# Mutating a nanobody against a KEOPS complex Pcc1-like subunit

The target is the KEOPS complex Pcc1-like subunit from a Candidatus Bathyarchaeota archaeon.

Target sequence: MVILMVKAEAKITIPFNSSTTLRAVAKAISIDDKNQPSRKASVKTKVEKRTLKVTIKADDIPSLRATFNSHLRLILACMGVIENLKSLR

Starting nanobody, numbered sequentially along the chain: EVQLVESGGGLVQAGDSLRLSCTASGRTSSIAISAWFRQAPGKEREFVSVIEWGSGSTDYADSVRGRFSISADSAKNTVYLQMNSLKPEDTAVYYCAVFFYTYYRRSGTFDFILHWGQGTQVTVSS

Computed backbone of the complex, before any changes:
């Protein structure tokens, strides 16, 4: 018998004005994906033109929300850190 | 379509305060997260502040922590940035960024899309 659970999914679209920033953020996120920090959720990232696409699949809504919030905070933090490092003078 | 309109920028003196507003208009989905970014001349855009609308949770870049405050008014679809103790280093074009979401119950998918505003200039003179 197939045990098919209802899964929750989030698709996140983030446009960037800077290809340099986009590539840096995408690289930082891909390193975290390799470590697989949660078995209740999976994260995939992809770069299309000047857009970062992030897909989160989770076993349940609480896991999706937790993964979504942590990834958005990571993305926003990375954008802030990378931009600050480039603008230090 | 969705439009984000920033306002409240201007020319001020060091030590002054300004309040920026970013209002979402048009046919909008629900708002999950709003953030402020800024871009100084010749520099790349940098993070300033973020708010999660559901929880009210906030965060700030270190360079503005303690001086800037972000808040949201769900009734007006508006996010604010209160900027106190302004410094010449705060001179930039300030952009709001808003994550809207739509839930598709048939597929069980949340679709989140980030929109940027057009920017509002803040100039802080010595």
């Amino acid at each position: 018998m197939v045990i098919l659970m209802v899964k929750a999914e989030a698709k996140i679209t983030i446009p960037f004005n800077s290809s340099t920033t986009l590539r840096a953020v995408a690289k930082a996120i891909s390193i975290d994906d390799k470590n697989q920090p949660s078995r209740k959720a999976s994260v995939k990232t992809k770069v299309e033109k000047r857009t970062l696409k992030v897909t989160i699949k989770a076993d349940d809504i609480p896991s999706l929300r937790a993964t979504f919030n942590s990834h958005l905070r990571l993305i926003l933090a990375c954008m802030g850190v990378i931009e600050n490092l480039k603008s230090l003078r | 379509e969705v439009q984000l309109v920033e306002s409240g920028g201007g020319l001020v003196q060091a030590g002054d305060s300004l309040r920026l507003s970013c209002t979402a208009s048009g046919r909008t989905s629900s708002i999950a997260i709003s953030a402020w970014f800024r871009q100084a001349p010749g520099k790349e855009r940098e993070f300033v502040s973020v708010i999660e609308w559901g929880s009210g949770s906030t965060d700030y870049a270190d360079s503005v922590r303690g001086r800037f405050s972000i808040s949201a008014d769900s009734a007006k679809n508006t996010v604010y940035l209160q900027m106190n103790s302004l410094k010449p280093e705060d001179t930039a074009v300030y952009y709001c960024a808003v994550f809207f979401y739509t839930y598709y119950r048939r597929s069980g998918t949340f679709d989140f899309i980030l929109h940027w505003g057009q920017g509002t200039q803040v100039t802080v003179s010595s």

All structures and outcomes here are computed rather than measured, with binding changes predicted from a model of each variant's interface.

## Round 1: p.Ser34Thr and p.Phe112Leu

With p.Ser34Thr in CDR1 and p.Phe112Leu in CDR3, the nanobody ranks lower than the starting design. The first mutation adds a methyl group and the second removes an aromatic ring. The model cannot place either version reliably on the target, so no contacts explain the difference.

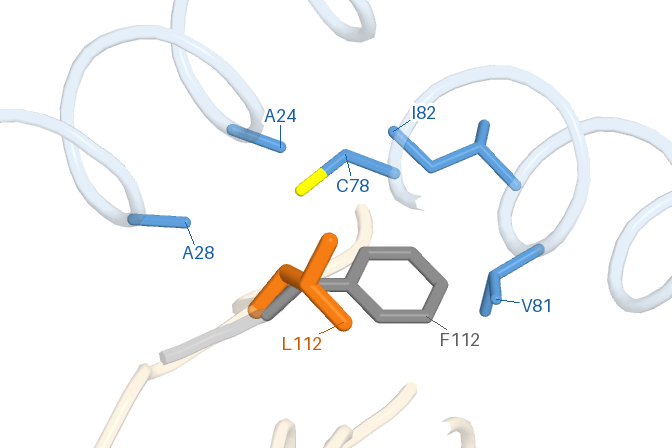
p.Phe112Leu near target Ala24, Cys78 and Val81, with the old binder overlaid on the new pose, the old side chain gray, the new one orange and target residues blue. Here and below, any dashes link polar atoms that lie close in one sampled model; the text counts only contacts that most of the models share.

## Round 2: p.Phe99Val

The predicted effect of p.Phe99Val, in CDR3, is negative. A large ring gives way to a short, branched side chain, but binding geometry remains uncertain with either. The starting design stays.

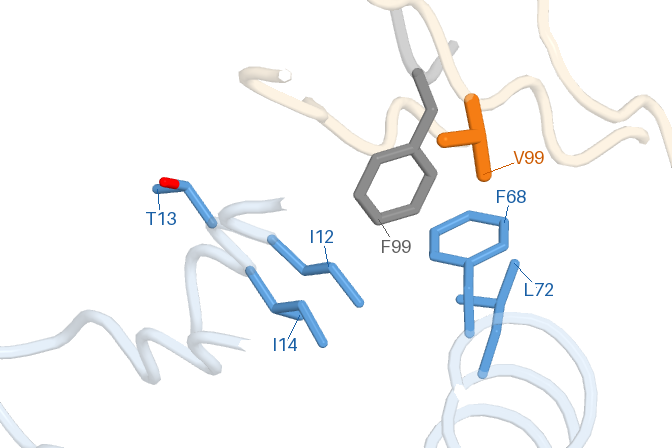
p.Phe99Val with target Ile12, Ile14, Phe68 and Leu72.

## Round 3: p.Ile33His

Predicted affinity increases with p.Ile33His in CDR1, which is carried forward. The nanobody now takes a credible position, with His33 resting against the target's helical Phe68 and Leu72 and hydrogen bonding to its Asn69. Histidine offers both a flat face and polar nitrogens, which plausibly suits this mixed surface better than purely hydrophobic isoleucine.

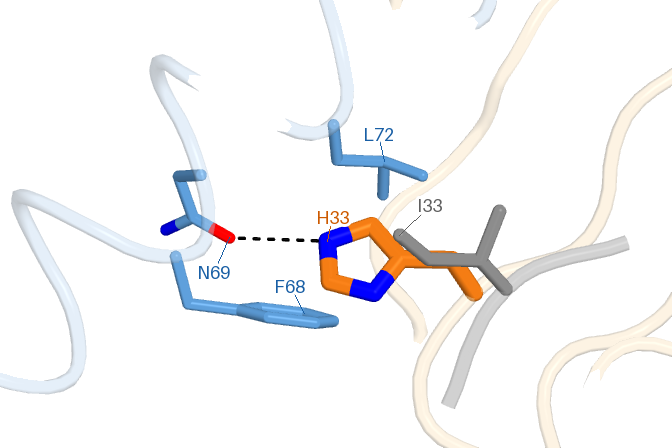
p.Ile33His with target Phe68, Asn69 and Leu72.

## Round 4: p.Asp59Val

The CDR2 mutation p.Asp59Val leaves predicted affinity about level with the best design so far, and is not kept. Asp59 forms a salt bridge with target Arg73, whereas valine makes no lasting contact. That charge pair appears dispensable.

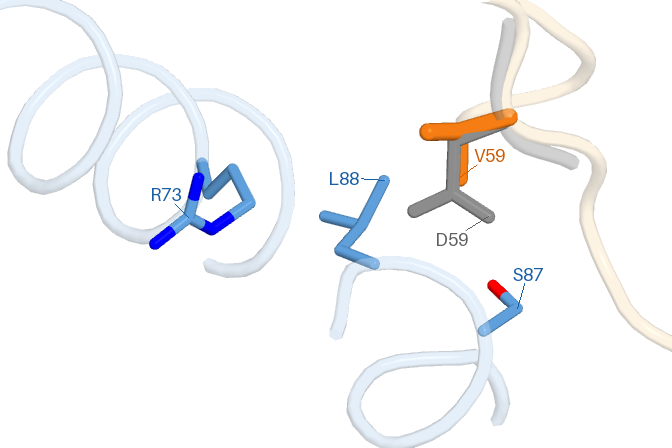
p.Asp59Val with target Arg73, Ser87 and Leu88.

## Round 5: p.His33Val

Back in CDR1, p.His33Val ranks lower, so histidine stays. Without its contacts to target Phe68, Asn69 and Leu72, the complex becomes uncertain again. Valine and the original isoleucine both lack a ring and a hydrogen-bonding side chain, suggesting that one or both features help establish the interface.

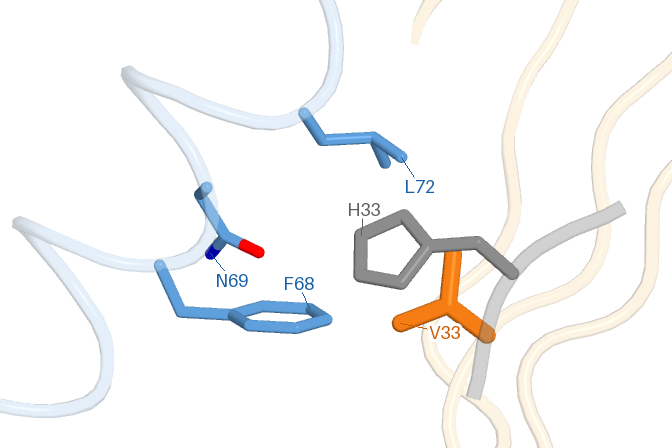
p.His33Val with target Phe68, Asn69 and Leu72.

## Round 6: p.Ala32Tyr and p.Gly108Asn

Together, p.Ala32Tyr in CDR1 and p.Gly108Asn in CDR3 increase predicted affinity, and both are kept. Alanine has no consistent partner, but Tyr32 reaches target Phe68 and hydrogen bonds to Asn69. Asn108 preserves glycine's main-chain bond to Glu9 in the target's strand and adds contact with Val6 and Ala8.

Elsewhere, binder Glu44 meets target Glu83, and binder Ser57 bonds to target Arg73. Either mutation could be responsible for the gain.

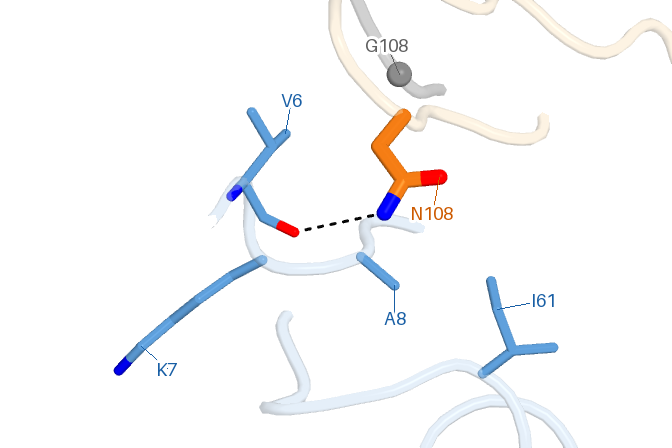
p.Gly108Asn with target Val6, Lys7, Ala8 and Ile61.

## Round 7: p.Ser107Gly and p.Phe112Val

Combining p.Ser107Gly and p.Phe112Val in CDR3 has a strongly negative predicted effect, and both are dropped. Glycine gives up serine's faint contact with target Val6 and Lys7. Val112 keeps the main-chain bonds to target Lys11 and Thr13 and still touches Ile12 and Phe68, but no longer reaches Ala10.

Binder Phe110 picks up Ala10, while binder Phe99 loses target Ile12 and binder Thr109 loses its bond to Glu9. Valine may underfill the space between strand and helix, though a more flexible loop could also contribute.

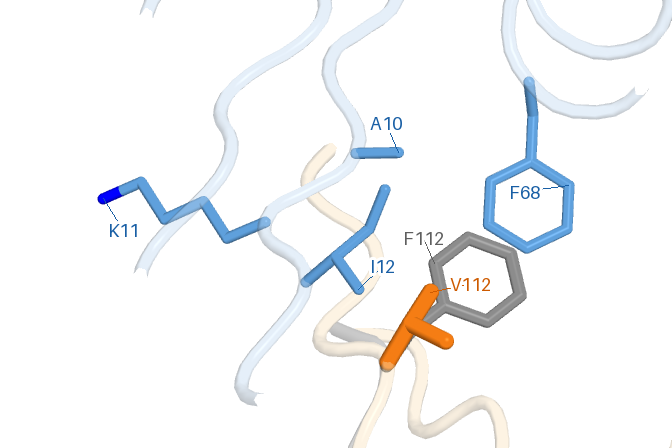
p.Phe112Val with target Ala10, Lys11, Ile12 and Phe68.

## Round 8: p.Ser55Asp, p.Ser57Thr and p.Thr109Ser

Predicted affinity is essentially unchanged by p.Ser55Asp and p.Ser57Thr in CDR2 plus p.Thr109Ser in CDR3, so none is adopted. Asp55 turns a glancing contact with target Arg65 into a salt bridge, while binder positions 57 and 59 both let go of target Arg73. Ser109 still touches target Glu9 but loses threonine's hydrogen bond to it and the contact with Lys11. These gains and losses may cancel, or each may matter little.

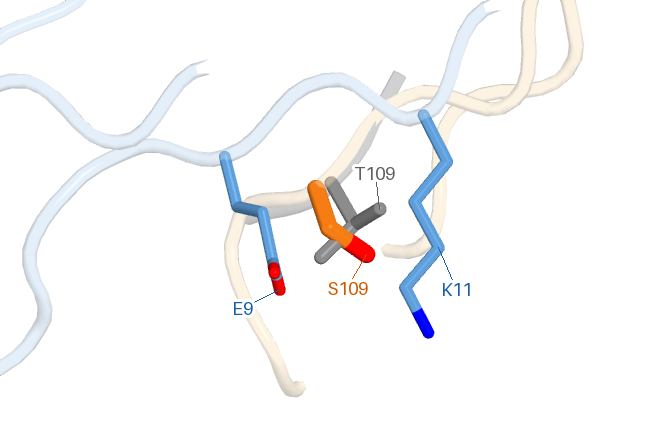
p.Thr109Ser with target Glu9 and Lys11.

## Round 9: p.Tyr32Asn and p.Asn108Phe

The variant carrying p.Tyr32Asn and p.Asn108Phe ranks lower and is set aside. Asn32 only grazes target Phe68 and Asn69, without tyrosine's packing or hydrogen bond. Phe108 retains the main-chain bond to target Glu9 and contact with Val6, but loses Ala8. Both sites give something up, so neither can be singled out.

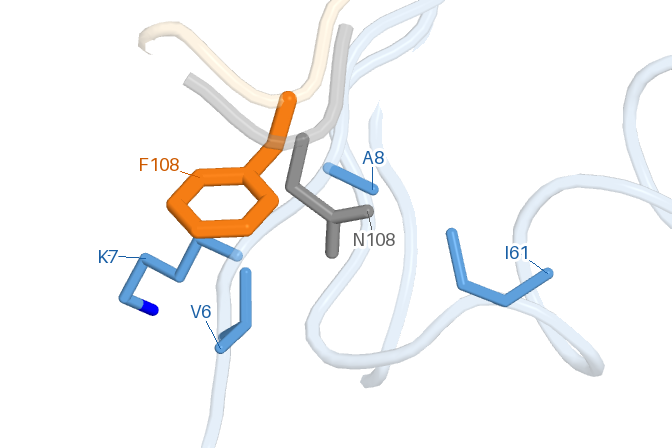
p.Asn108Phe with target Val6, Lys7, Ala8 and Ile61.

## Round 10: p.Phe112Trp

On its own, p.Phe112Trp decreases predicted affinity sharply, and phenylalanine stays. Phe112 nestles against target Ala10, Ile12 and Phe68 while its backbone pairs with Lys11 and Thr13. With tryptophan, no reliable arrangement emerges. The larger ring system probably cannot fit while that pairing holds.

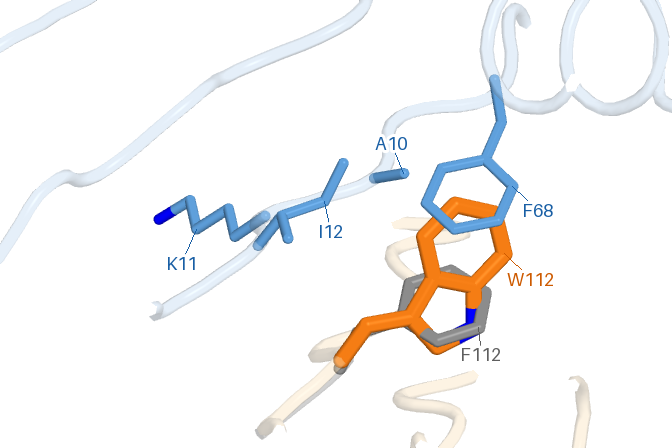
p.Phe112Trp with target Ala10, Lys11, Ile12 and Phe68.

## Round 11: p.Tyr32Leu, p.Thr58Asn and p.Asp111Glu

The trio of p.Tyr32Leu in CDR1, p.Thr58Asn in CDR2 and p.Asp111Glu in CDR3 ranks far lower and is discarded. Leu32 still lies against target Phe68 but cannot hydrogen bond to Asn69. Asn58 loses a marginal contact with target Arg73, and Glu111 skims target Lys11 just as aspartate does. Losing tyrosine is a plausible cause, but these modest contact changes do not fully explain so large a drop.

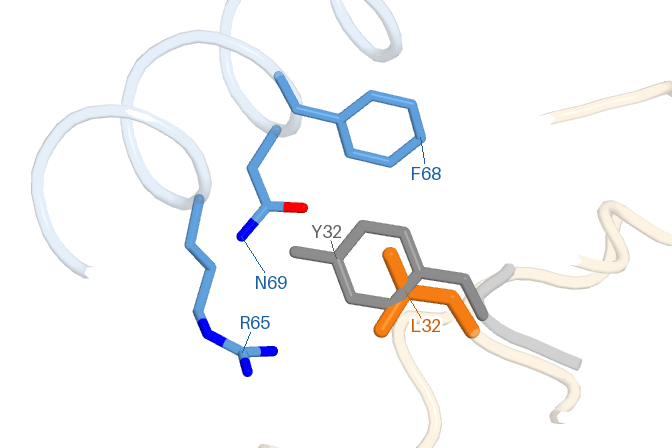
p.Tyr32Leu with target Arg65, Phe68 and Asn69.

## Round 12: p.Ser29Gly, p.Ile31Pro and p.Phe99Leu

With p.Ser29Gly and p.Ile31Pro in CDR1 and p.Phe99Leu in CDR3, predicted affinity increases greatly, making this the best design so far. Positions 29 and 31 have no persistent target contact before or after, so any influence probably comes through loop shape. Phe99 touches target Ile12, Ile14, Phe68 and Leu72, while Leu99 keeps only Leu72.

The nanobody also shifts. Its Tyr32 gains target Leu72 and loses the bond to Asn69, and its His33 leaves Leu72. In the framework, Phe37 moves from target Leu76 to Val81, and Arg45 reaches target Asn17. A smaller residue 99 might permit this reseating, but none of the mutations is tested alone.

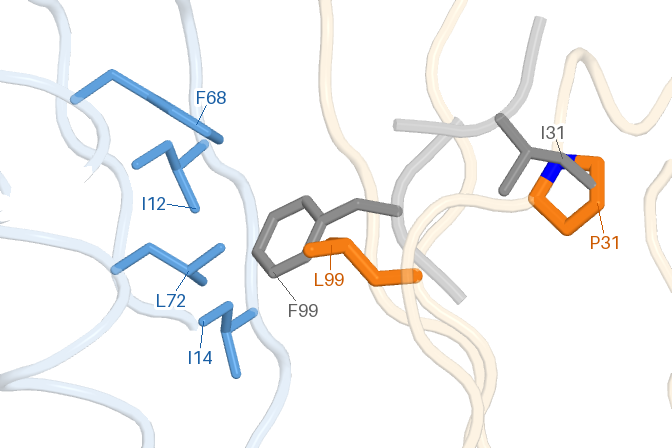
p.Phe99Leu and p.Ile31Pro with target Ile12, Ile14, Phe68 and Leu72.

## Round 13: p.Tyr32Trp, p.Asp59Glu and p.Asp111Lys

Introducing p.Tyr32Trp, p.Asp59Glu and p.Asp111Lys has a strongly negative predicted effect, and none is retained. The model no longer settles on a binding mode. Tryptophan may crowd target Phe68 and Leu72, where tyrosine sits, and Lys111 may be repelled by target Lys11, which aspartate lightly brushes. Asp59 has no regular target contact to lose.

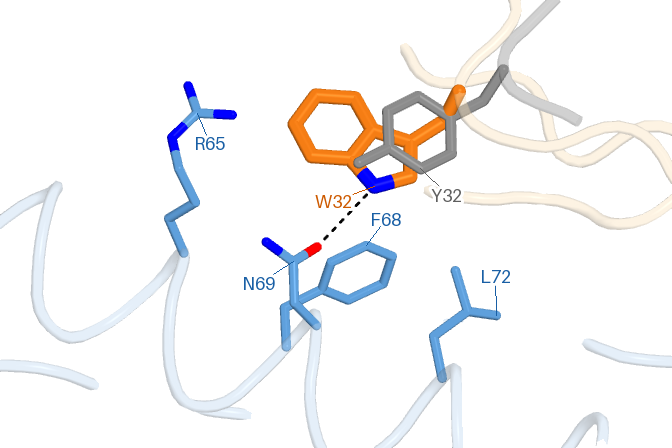
p.Tyr32Trp with target Arg65, Phe68, Asn69 and Leu72.

## Round 14: p.Asn108Leu

The single mutation p.Asn108Leu ranks far below the best design so far and is dropped. In the shifted complex, Asn108 hydrogen bonds to the backbone of target Lys7. Leucine keeps the Ala8 contact and main-chain bond to Glu9, and even adds Val6, but its side chain cannot bond to Lys7. Extra hydrophobic contact seems a poor substitute.

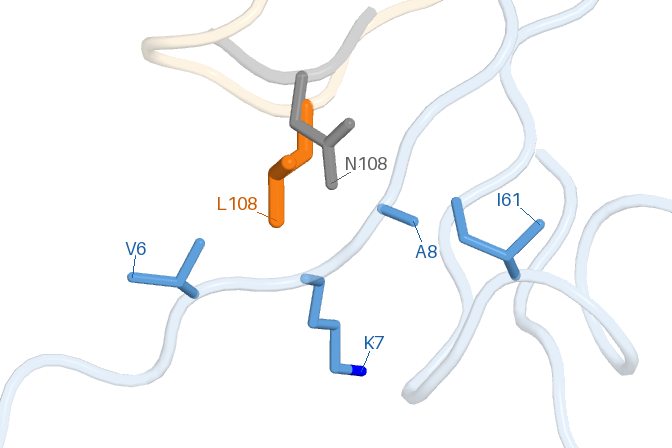
p.Asn108Leu with target Val6, Lys7, Ala8 and Ile61.

## Round 15: p.Asn108Asp

Predicted affinity decreases steeply with p.Asn108Asp, so asparagine stays. Aspartate also holds on to target Ala8 and Glu9 while losing the Lys7 bond. It has nearly asparagine's shape but lacks the amide donor, suggesting that donating to the target backbone matters, although the added charge may hurt too.

The nanobody shifts, restoring its Tyr32 bond to target Asn69 and its His33 contact with Leu72. Meanwhile, framework Phe37 and Phe47 pull away from the target's Gly80–Val81 loop.

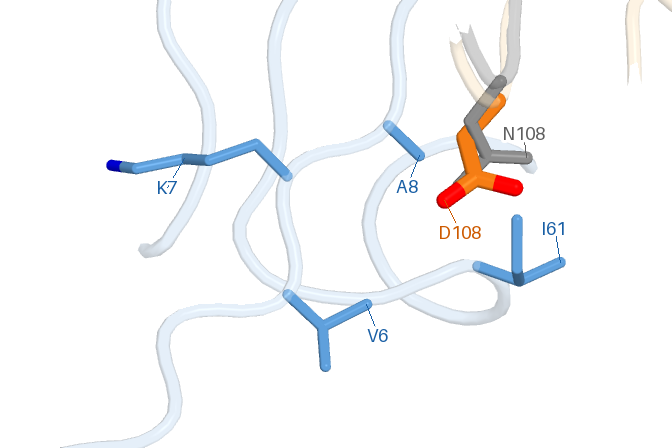
p.Asn108Asp with target Val6, Lys7, Ala8 and Ile61.

## Round 16: p.Phe112Asp

For p.Phe112Asp, the predicted effect is large and negative, and the mutation is rejected. Phenylalanine leans on target Phe68 and pairs through its backbone with Lys11 and Thr13, whereas aspartate leaves the whole complex poorly defined. Placing a charge against this hydrophobic surface is likely to be costly.

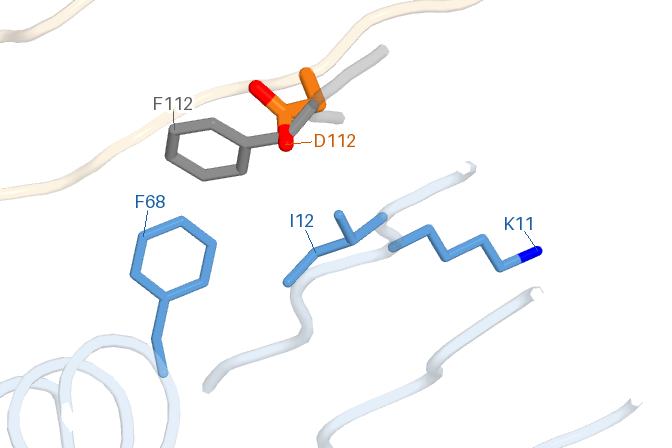
p.Phe112Asp with target Lys11, Ile12 and Phe68.

## Round 17: p.Thr109Pro

The design with p.Thr109Pro ranks much lower, so threonine remains. Thr109 hydrogen bonds to target Glu9 and lies against Glu9 and Lys11, but proline yields no trustworthy placement. Serine lost that bond in round 8 without an overall penalty, so the likelier problem is proline distorting the CDR3 backbone where it pairs with the target's strand.

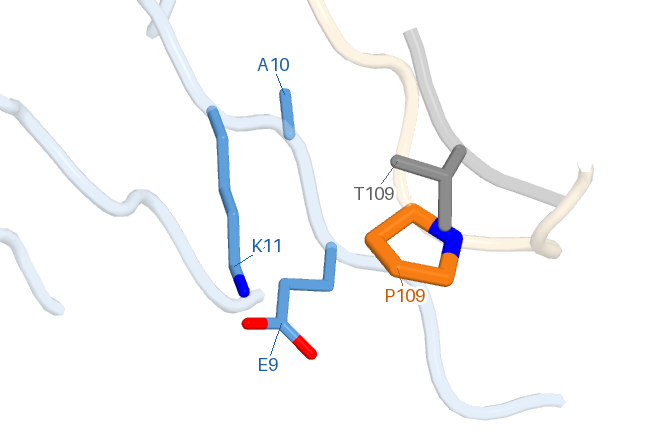
p.Thr109Pro with target Glu9, Ala10 and Lys11.

## Round 18: p.Asp59Leu, p.Phe112Tyr and p.Ile113Thr

Predicted affinity falls heavily with p.Asp59Leu in CDR2 and p.Phe112Tyr and p.Ile113Thr in CDR3, and all are left behind. Position 59 stays out of steady contact, and Thr113 touches target Thr13 as isoleucine does. Tyr112 keeps phenylalanine's interactions and adds target Ala10 and Ile12.

However, framework Phe37, Arg45 and Phe47 lose target Val81, Asn17 and Gly80, respectively. The earlier CDR1 contacts return, much as in round 15. Tyrosine's hydroxyl may disturb the fit, but its role cannot be separated from the other mutations.

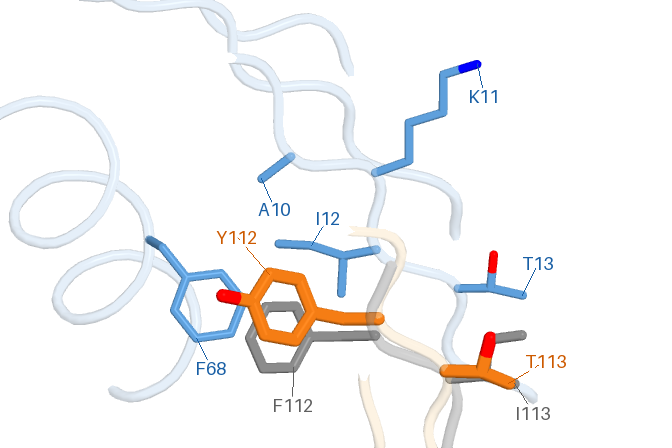
p.Phe112Tyr and p.Ile113Thr with target Ala10, Lys11, Ile12, Thr13 and Phe68.

## What the predictions favor

The best design overall comes from round 12 and carries p.Ser29Gly, p.Ile31Pro, p.Ala32Tyr, p.Ile33His, p.Phe99Leu and p.Gly108Asn. It ranks far above the start, with a confidently modelled interface.

Final sequence: EVQLVESGGGLVQAGDSLRLSCTASGRTGSPYHSAWFRQAPGKEREFVSVIEWGSGSTDYADSVRGRFSISADSAKNTVYLQMNSLKPEDTAVYYCAVLFYTYYRRSNTFDFILHWGQGTQVTVSS

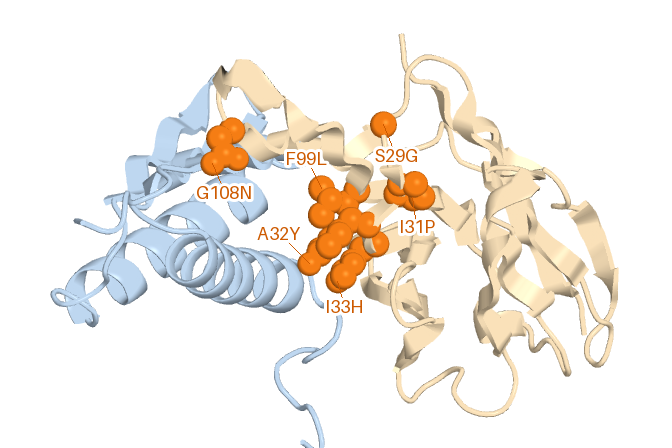
The final complex, with the target pale blue, the binder pale orange and side chains that differ from the start as orange spheres.

The predictions favor a CDR3 that extends the target's sheet, with binder Asn108, Phe110, Phe112 and Leu114 pairing through their backbones along target Glu9, Lys11 and Thr13. Position 108 does best with an amide that can bond to the target's Lys7 backbone, and position 112 with phenylalanine against target Phe68.

On the helical surface, they favor hydrophobic contact from binder Tyr32 to Phe68 and Leu72, from Leu99 to Leu72, and from Phe110 to Leu64. Binder His33 helps establish the complex, though it has no steady contact in the final model. Binder Phe37, Phe47 and Val50 cover target Val81, while Trp116 meets target Met79 and the Pro15 backbone. Salt bridges from CDR2 show no clear benefit.

The modelled outcomes argue against proline at binder position 109, leucine or aspartate at 108, tryptophan or aspartate at 112, and short hydrophobic branches at 33. They also suggest avoiding changes that draw the framework away from target Gly80 and Val81, even when contacts appear elsewhere.